# A nanobody against N-glycosidase Npun_R5314

The binder covers a largely helical surface of N-glycosidase Npun_R5314 from Nostoc punctiforme, where exposed leucines lie among charged side chains, flanked by a short loop and the C-terminal tail. Every structure here is computed, and every outcome comes from those models rather than from measurement.

Target sequence: MTIYFYKVWQPYGCFSNFSPHGIHIQDTYWATVEHYYQAQKFVGSKDAAIIPLIHAAATPEEAAALGRCSTRQLRRDWDLVKTQIMREAVLKKFLTHADIREVLLKTGDELLVENSPTDSFWGCGANKAGLNHLGKTLMSVREEIRNLLSLTGIYE

Starting nanobody (VHH): QLQLVESGGGLVQAGGSMRLSCAASGTLDTYVFGWHRQAPGKQRELVAKIVESLITYDDSVKGRFTISRDNTKNTVYLQMNSLKVEDTAVYYCAAVSLLNLGNQYWGQGTQVTVSS

Predicted structure:
Amino acid sequence: MTIYFYKVWQPYGCFSNFSPHGIHIQDTYWATVEHYYQAQKFVGSKDAAIIPLIHAAATPEEAAALGRCSTRQLRRDWDLVKTQIMREAVLKKFLTHADIREVLLKTGDELLVENSPTDSFWGCGANKAGLNHLGKTLMSVREEIRNLLSLTGIYE
Amino acid sequence: QLQLVESGGGLVQAGGSMRLSCAASGTLDTYVFGWHRQAPGKQRELVAKIVESLITYDDSVKGRFTISRDNTKNTVYLQMNSLKVEDTAVYYCAAVSLLNLGNQYWGQGTQVTVSS
Repeated sequence: MTIYFYKVWQPYGCFSNFSPHGIHIQDTYWATVEHYYQAQKFVGSKDAAIIPLIHAAATPEEAAALGRCSTRQLRRDWDLVKTQIMREAVLKKFLTHADIREVLLKTGDELLVENSPTDSFWGCGANKAGLNHLGKTLMSVREEIRNLLSLTGIYE
Repeated sequence: QLQLVESGGGLVQAGGSMRLSCAASGTLDTYVFGWHRQAPGKQRELVAKIVESLITYDDSVKGRFTISRDNTKNTVYLQMNSLKVEDTAVYYCAAVSLLNLGNQYWGQGTQVTVSS
């Protein structure tokens, strides 16, 4: 069975990067995964001064708008690191928030697909032929959390 | 390179309580922390682990031991209640990096002795 998710208010909406599930990374608190992801675009770039504004954005929609502005230069290695950056943030989100962690684990081994009509990299795109990297990230995090639940799984 | 220092061990009567501390040399937020124990002549065993809000206990300590952490002090704790003679062991704090799961860090250990 395939589980589709997209908007925060829909079933499985807690899988969205926009869900209000904050994370700590390197002793810094981020209100959503989206805030963190968008800020990371500018680490080490000439436009890194936008990072505090993204961090302080009132909503993930505002954070996304700041991060997608075409007048700012991204870090040069963005395409090489963006998937790992997303995975780190998503892992921390589900390690932090027990209620949504239970939702993720209860999906068993089902395929998870971000049903985004406009995003073919993170989601399935309009024709469902997209790469679904967010769904793949969630499934990978689901498996890592199962390993972490084992007392011996990571000390061996 | 993370350094871990345990403290708080000692002698306690059965039924008593004790709290162990594990001071880390850096931030806690990229590590899985565990308390292990090794009784004389026995293999080392994991008794509790914590990463963010995910906490796991060995069945032998559930309901009696509580693992916790304080990010402002970079310290992980093990609160041990209703202690039994069989809890007598050297207790070790250990950490595994979430960023590189092959990297393990261990403290020197602290002795806990439970007398009847």

Residues are numbered sequentially along each chain, without an antibody numbering scheme. Each trial makes replacements in the best design so far and is compared with it.

## The tail and the central helix

Trial 1 combines A95->Y and Q104->I in CDR3. Both original residues graze target Y155, and Q104 also brushes I154. The variant is a far poorer predicted binder. It has no reliable placement on the target, and neither replacement can be blamed alone.

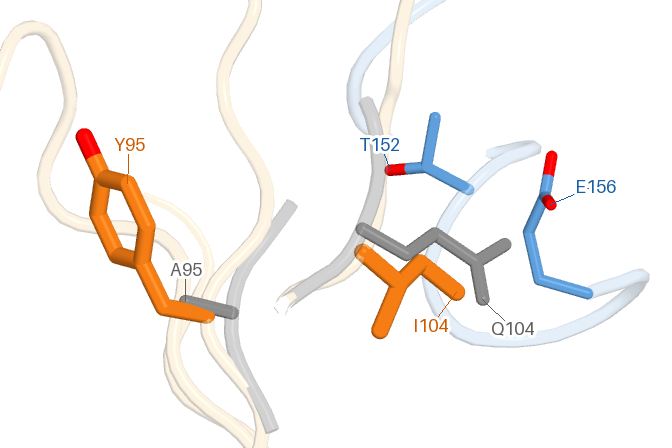
A95->Y and Q104->I with target T152 and E156, the old binder overlaid on the new pose; old side chains are gray, new ones orange and target residues blue. Only one of the repeated predictions is pictured each time, with dashes for its possible hydrogen bonds; the description keeps to bonds found in a majority of the models.

Trial 2 pairs T27->H in CDR1 with E52->I in CDR2. T27 hydrogen-bonds to target D27, while E52 lies against target K92, L95 and T96 and forms a salt bridge with K92. The result is probably a poorer predicted binder. H27 shifts to target Q26, and binder D29 loses its hydrogen bonds to that loop. I52 keeps the packing without the salt bridge, so lost polar contacts at either site may be responsible.

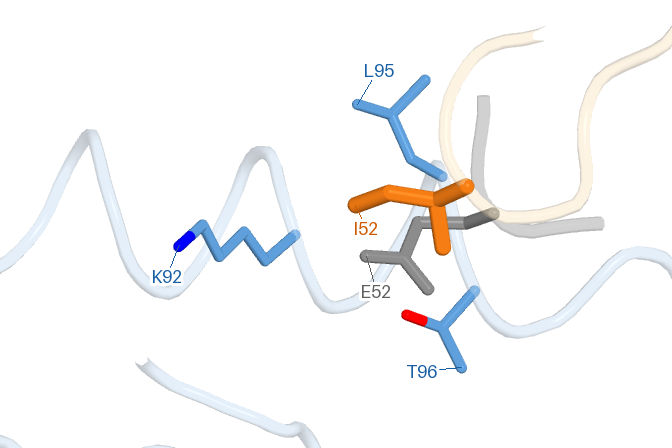
E52->I with target K92, L95 and T96.

Trial 3 makes V51->A and S53->T in CDR2. V51 rests on target L95, and S53 hydrogen-bonds to target R101 and the backbone of L95 and T96. This is a better predicted binder, and both replacements are carried forward. The contacts persist, and T53 adds packing against T96. Its extra methyl group may help, although the smaller A51 could also contribute.

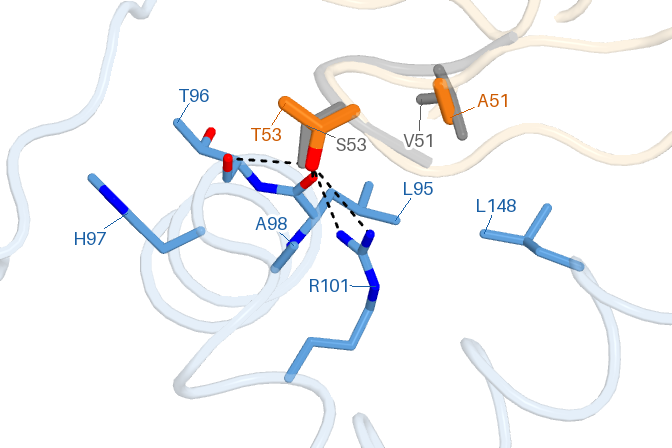
V51->A and S53->T with target L95, T96 and R101.

Trial 4 tests E52->M alone, replacing the acid paired with target K92. A far poorer predicted binder results. No dependable pose emerges, but methionine, like isoleucine, is uncharged, which suggests that the charge pairing matters.

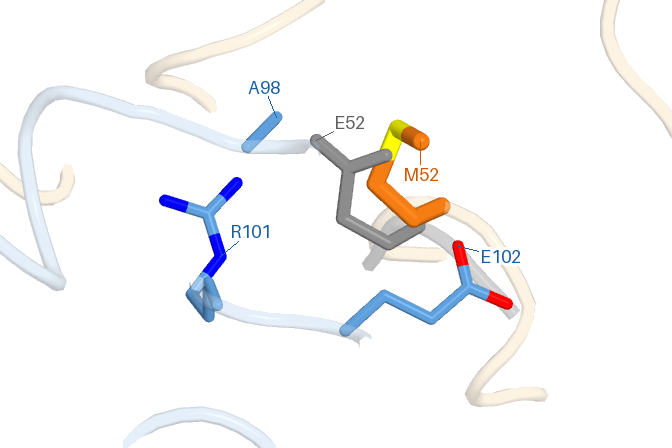
E52->M with target A98, R101 and E102, the old binder overlaid on the new pose.

Trial 5 introduces T30->L in CDR1, where threonine only skims target Q26 and K92. Predicted binding is about the same, and T30 stays. The leucine reaches target E88 and K92, but binder L98 loses contact with target L95, possibly offsetting the gain.

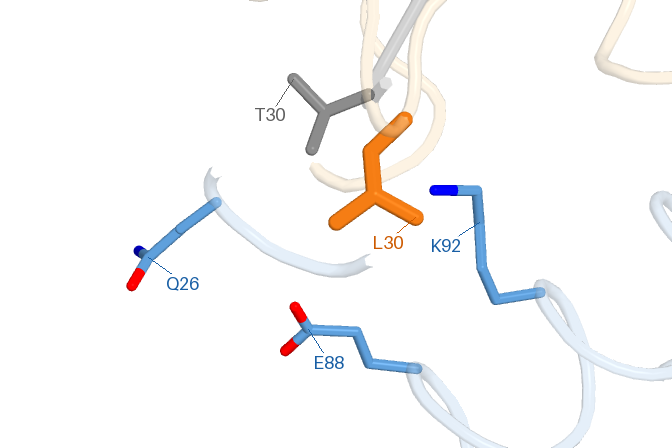
T30->L with target Q26, E88 and K92.

Trial 6 joins V32->L in CDR1 with L99->A in CDR3. V32 touches target L148 and I154 and makes a backbone hydrogen bond to Y155, while L99 touches target E88. The variant is a far poorer predicted binder, with no trustworthy pose. Crowding at position 32 is plausible, but the replacements are not tested separately.

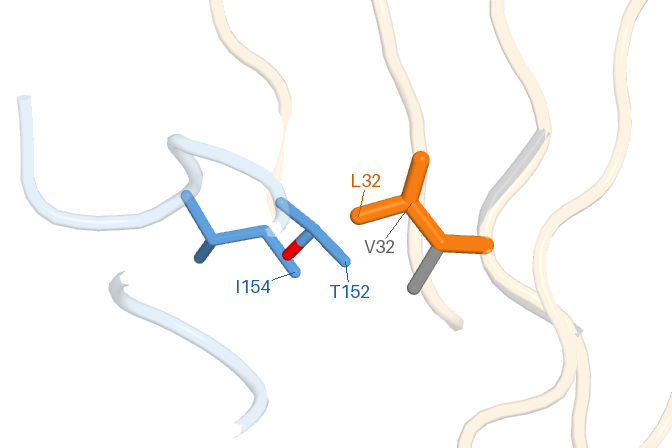
V32->L with target T152 and I154, the old binder overlaid on the new pose.

## CDR3 and the C-terminal region

Trial 7 makes L101->R in CDR3, where leucine lies against target I154. It yields a better predicted binder and is kept. Binder R101 forms a salt bridge with target E144, and binder T56 gains a hydrogen bond to the backbone of target L149. A positive charge probably suits this acidic neighborhood.

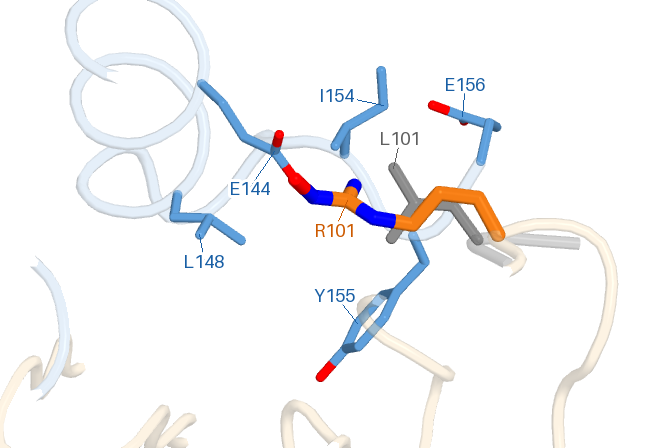
Binder L101->R with target E144, I154 and E156.

In trial 8, Q104->N shortens a side chain that scarcely reaches target Y155. The variant is a comparable predicted binder and is set aside. N104 packs against Y155 and hydrogen-bonds to the backbone of target E156, but contacts lost in CDR2 may cancel the benefit.

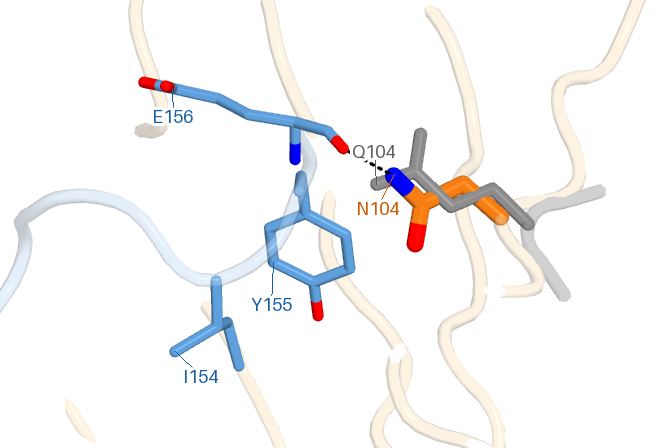
Q104->N with target I154, Y155 and E156.

Trial 9, L99->G, removes the side chain resting on target E88. Predicted binding is essentially unchanged, so L99 remains. The glycine backbone hydrogen-bonds to target E144, which may compensate, or the leucine may simply contribute little.

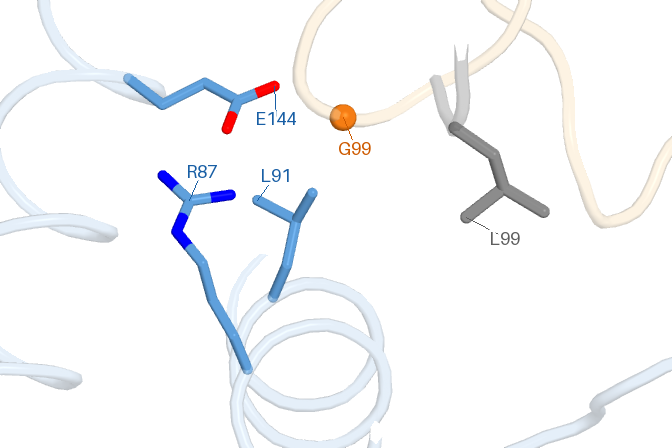
L99->G with target R87, L91 and E144, the old binder overlaid on the new pose.

## The leucine patch and the adjoining tail

Trial 10 combines A51->Y and T56->V in CDR2. A51 touches target L95, while T56 lies against target L149 and L151 and hydrogen-bonds to the L149 backbone. This is a far poorer predicted binder. Without a reliable pose the cause is uncertain: tyrosine may be too bulky, and valine lacks the hydrogen-bonding hydroxyl.

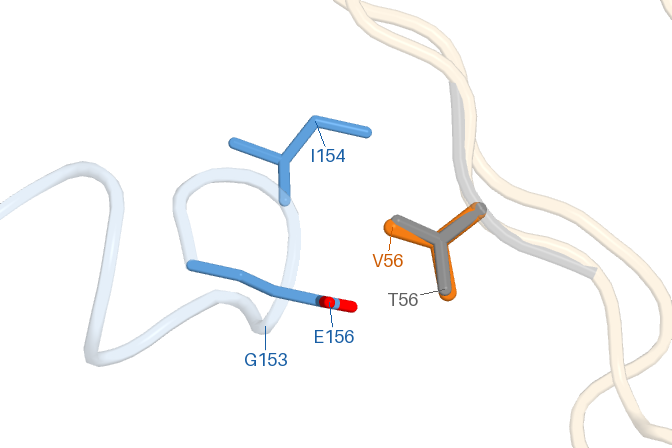
T56->V with target G153, I154 and E156, the old binder overlaid on the new pose.

Trial 11 makes S97->R and N103->W in CDR3, where neither original residue has a consistent target contact. The pair gives a better predicted binder and is carried forward. R97 still makes no lasting contact, whereas W103 lies against target I154 and Y155 and hydrogen-bonds to Y155. Its large ring plausibly covers the tail's hydrophobic side chains.

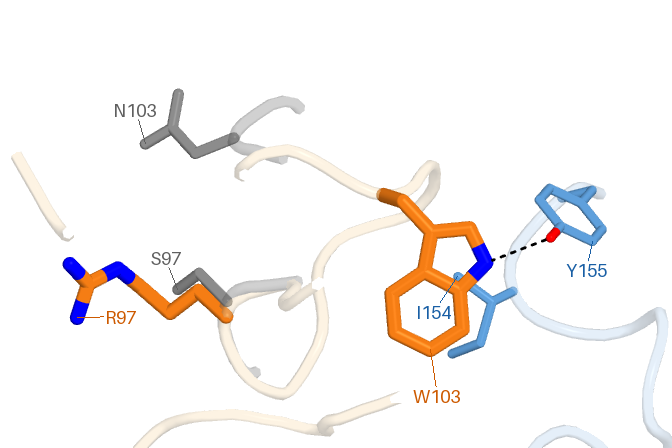
S97->R and N103->W with target I154 and Y155, the old binder overlaid on the new pose.

Trial 12 pairs T56->D with G102->R. T56 now hydrogen-bonds to the backbone of target L148 and L149 and touches L151, while G102 shares a backbone hydrogen bond with target I154. The outcome is a far poorer predicted binder. D56 only packs against L149, R102 turns to target E156, and binder L46 and D58 lose target L151. Either replacement could account for the disruption.

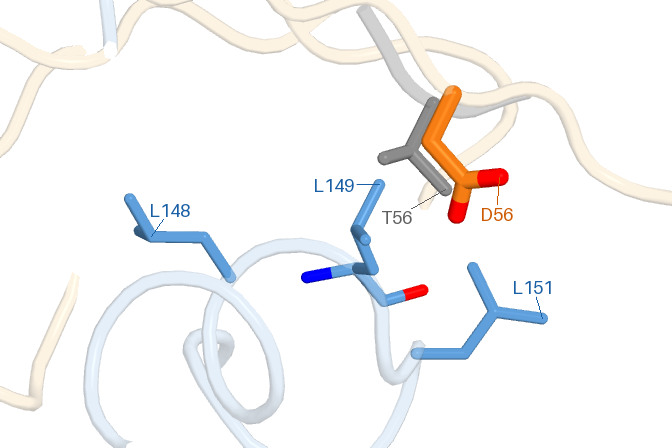
T56->D with target L148, L149 and L151.

Trial 13 combines R101->L and G102->D. Binder R101 pairs with target E144 and touches I154 and E156, while G102 bonds to the I154 backbone. The variant is a far poorer predicted binder. The salt bridge and backbone bond disappear, and D102 sits near the like-charged target E156. Losing a positive charge while adding a negative one probably suits this acidic region badly.

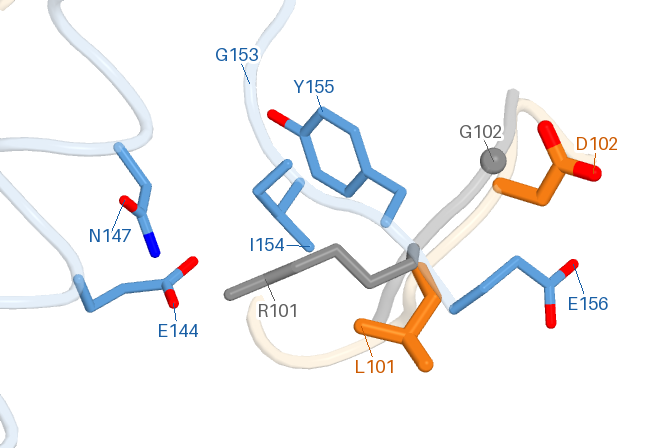
Binder R101->L and G102->D with target E144, I154 and E156.

Trial 14 tests R101->K, exchanging the binder's partner for target E144 for another basic residue. It is about as good a predicted binder, and arginine stays. K101 touches target I154 but lacks the salt bridge, so positive charge may matter more than that particular pairing.

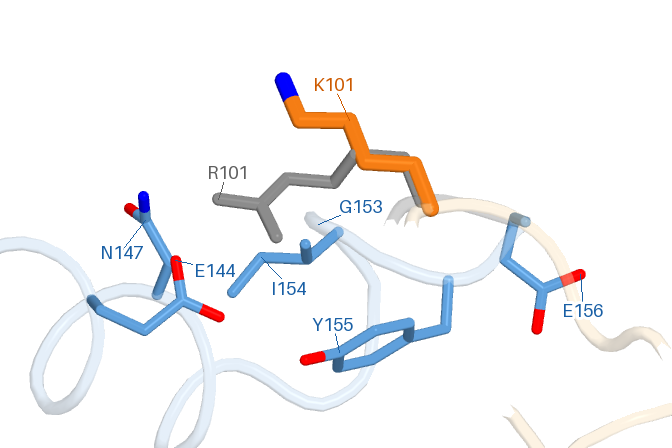
Binder R101->K with target E144, I154 and E156.

Trial 15, W103->N, removes the ring lying on target I154 and Y155 while retaining binder R97. A poorer predicted binder results. The asparagine makes no consistent contact, which supports a contribution from tryptophan in trial 11 and leaves the role of R97 unresolved.

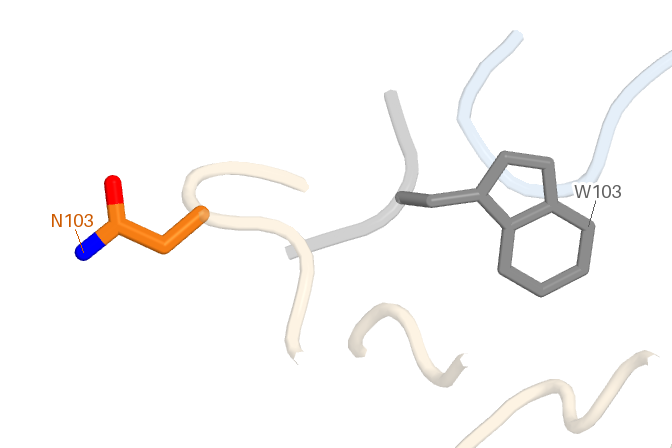
W103->N, with the old binder overlaid on the new pose.

Trial 16 makes L54->R in CDR2, where leucine nestles among target L95, R101, L148 and L149. The variant is a far poorer predicted binder and cannot be placed reliably. A long, charged side chain probably fits badly among these leucines and beside the target's own arginine.

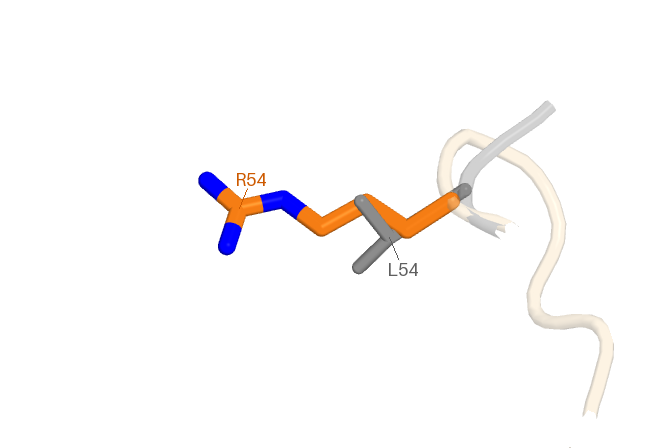
L54->R, with the old binder overlaid on the new pose.

Trial 17 introduces G102->E at the glycine bonded to the backbone of target I154. Predicted binding holds about level, and glycine is retained. Binder E102 trades that bond for packing against target E156. This suggests that neither the lost bond nor an acid at this position is enough to explain trial 13.

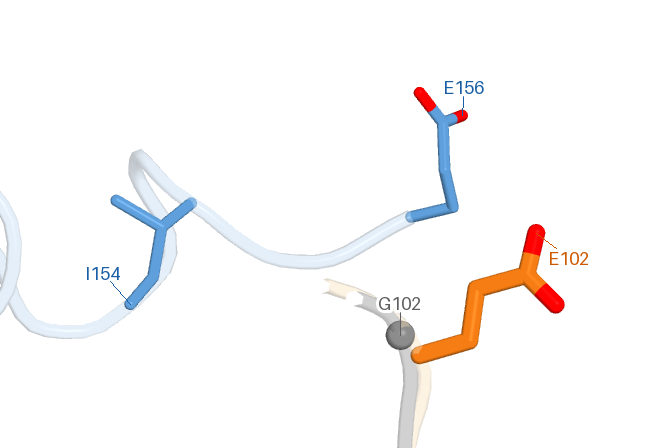
G102->E with target I154 and E156.

## The whole interface

The best design overall comes from trial 11 and carries V51->A, S53->T, S97->R, L101->R and N103->W. It is a far better predicted binder than the start, with a confidently modelled interface.

Final sequence: QLQLVESGGGLVQAGGSMRLSCAASGTLDTYVFGWHRQAPGKQRELVAKIAETLITYDDSVKGRFTISRDNTKNTVYLQMNSLKVEDTAVYYCAAVRLLNRGWQYWGQGTQVTVSS

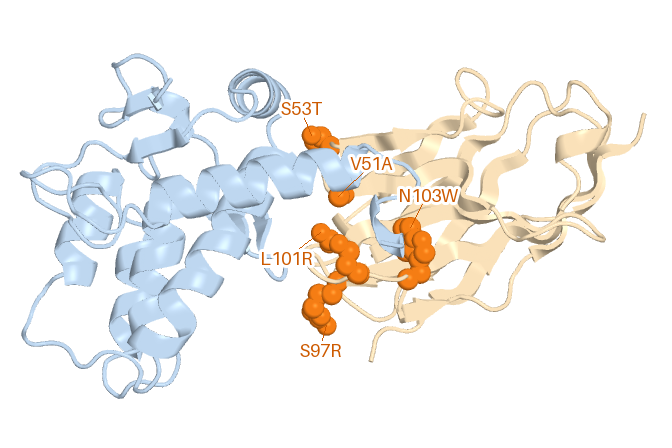
The final complex, with the target pale blue, the binder pale orange and side chains that differ from the start as orange spheres.

The predictions favor a CDR2 fitted closely to the target's leucine patch. On the binder, this means hydrophobic L54 within the patch, acidic E52 facing target K92, and small A51 together with T53 beside target L95 and T96. Binder T56 supplies hydrogen bonding to the backbone of target L148 and L149. In CDR3, they favor arginine or lysine at position 101, near target E144, and tryptophan at 103 against target I154 and Y155.

Binder positions 30, 99, 102 and 104 each tolerate the single replacement tried. The models argue against an uncharged hydrophobic residue at 52, arginine at 54 and loss of the ring at 103. Added bulk at 32, 51 or 95 and replacement of T56 also look risky, although that evidence comes only from paired replacements.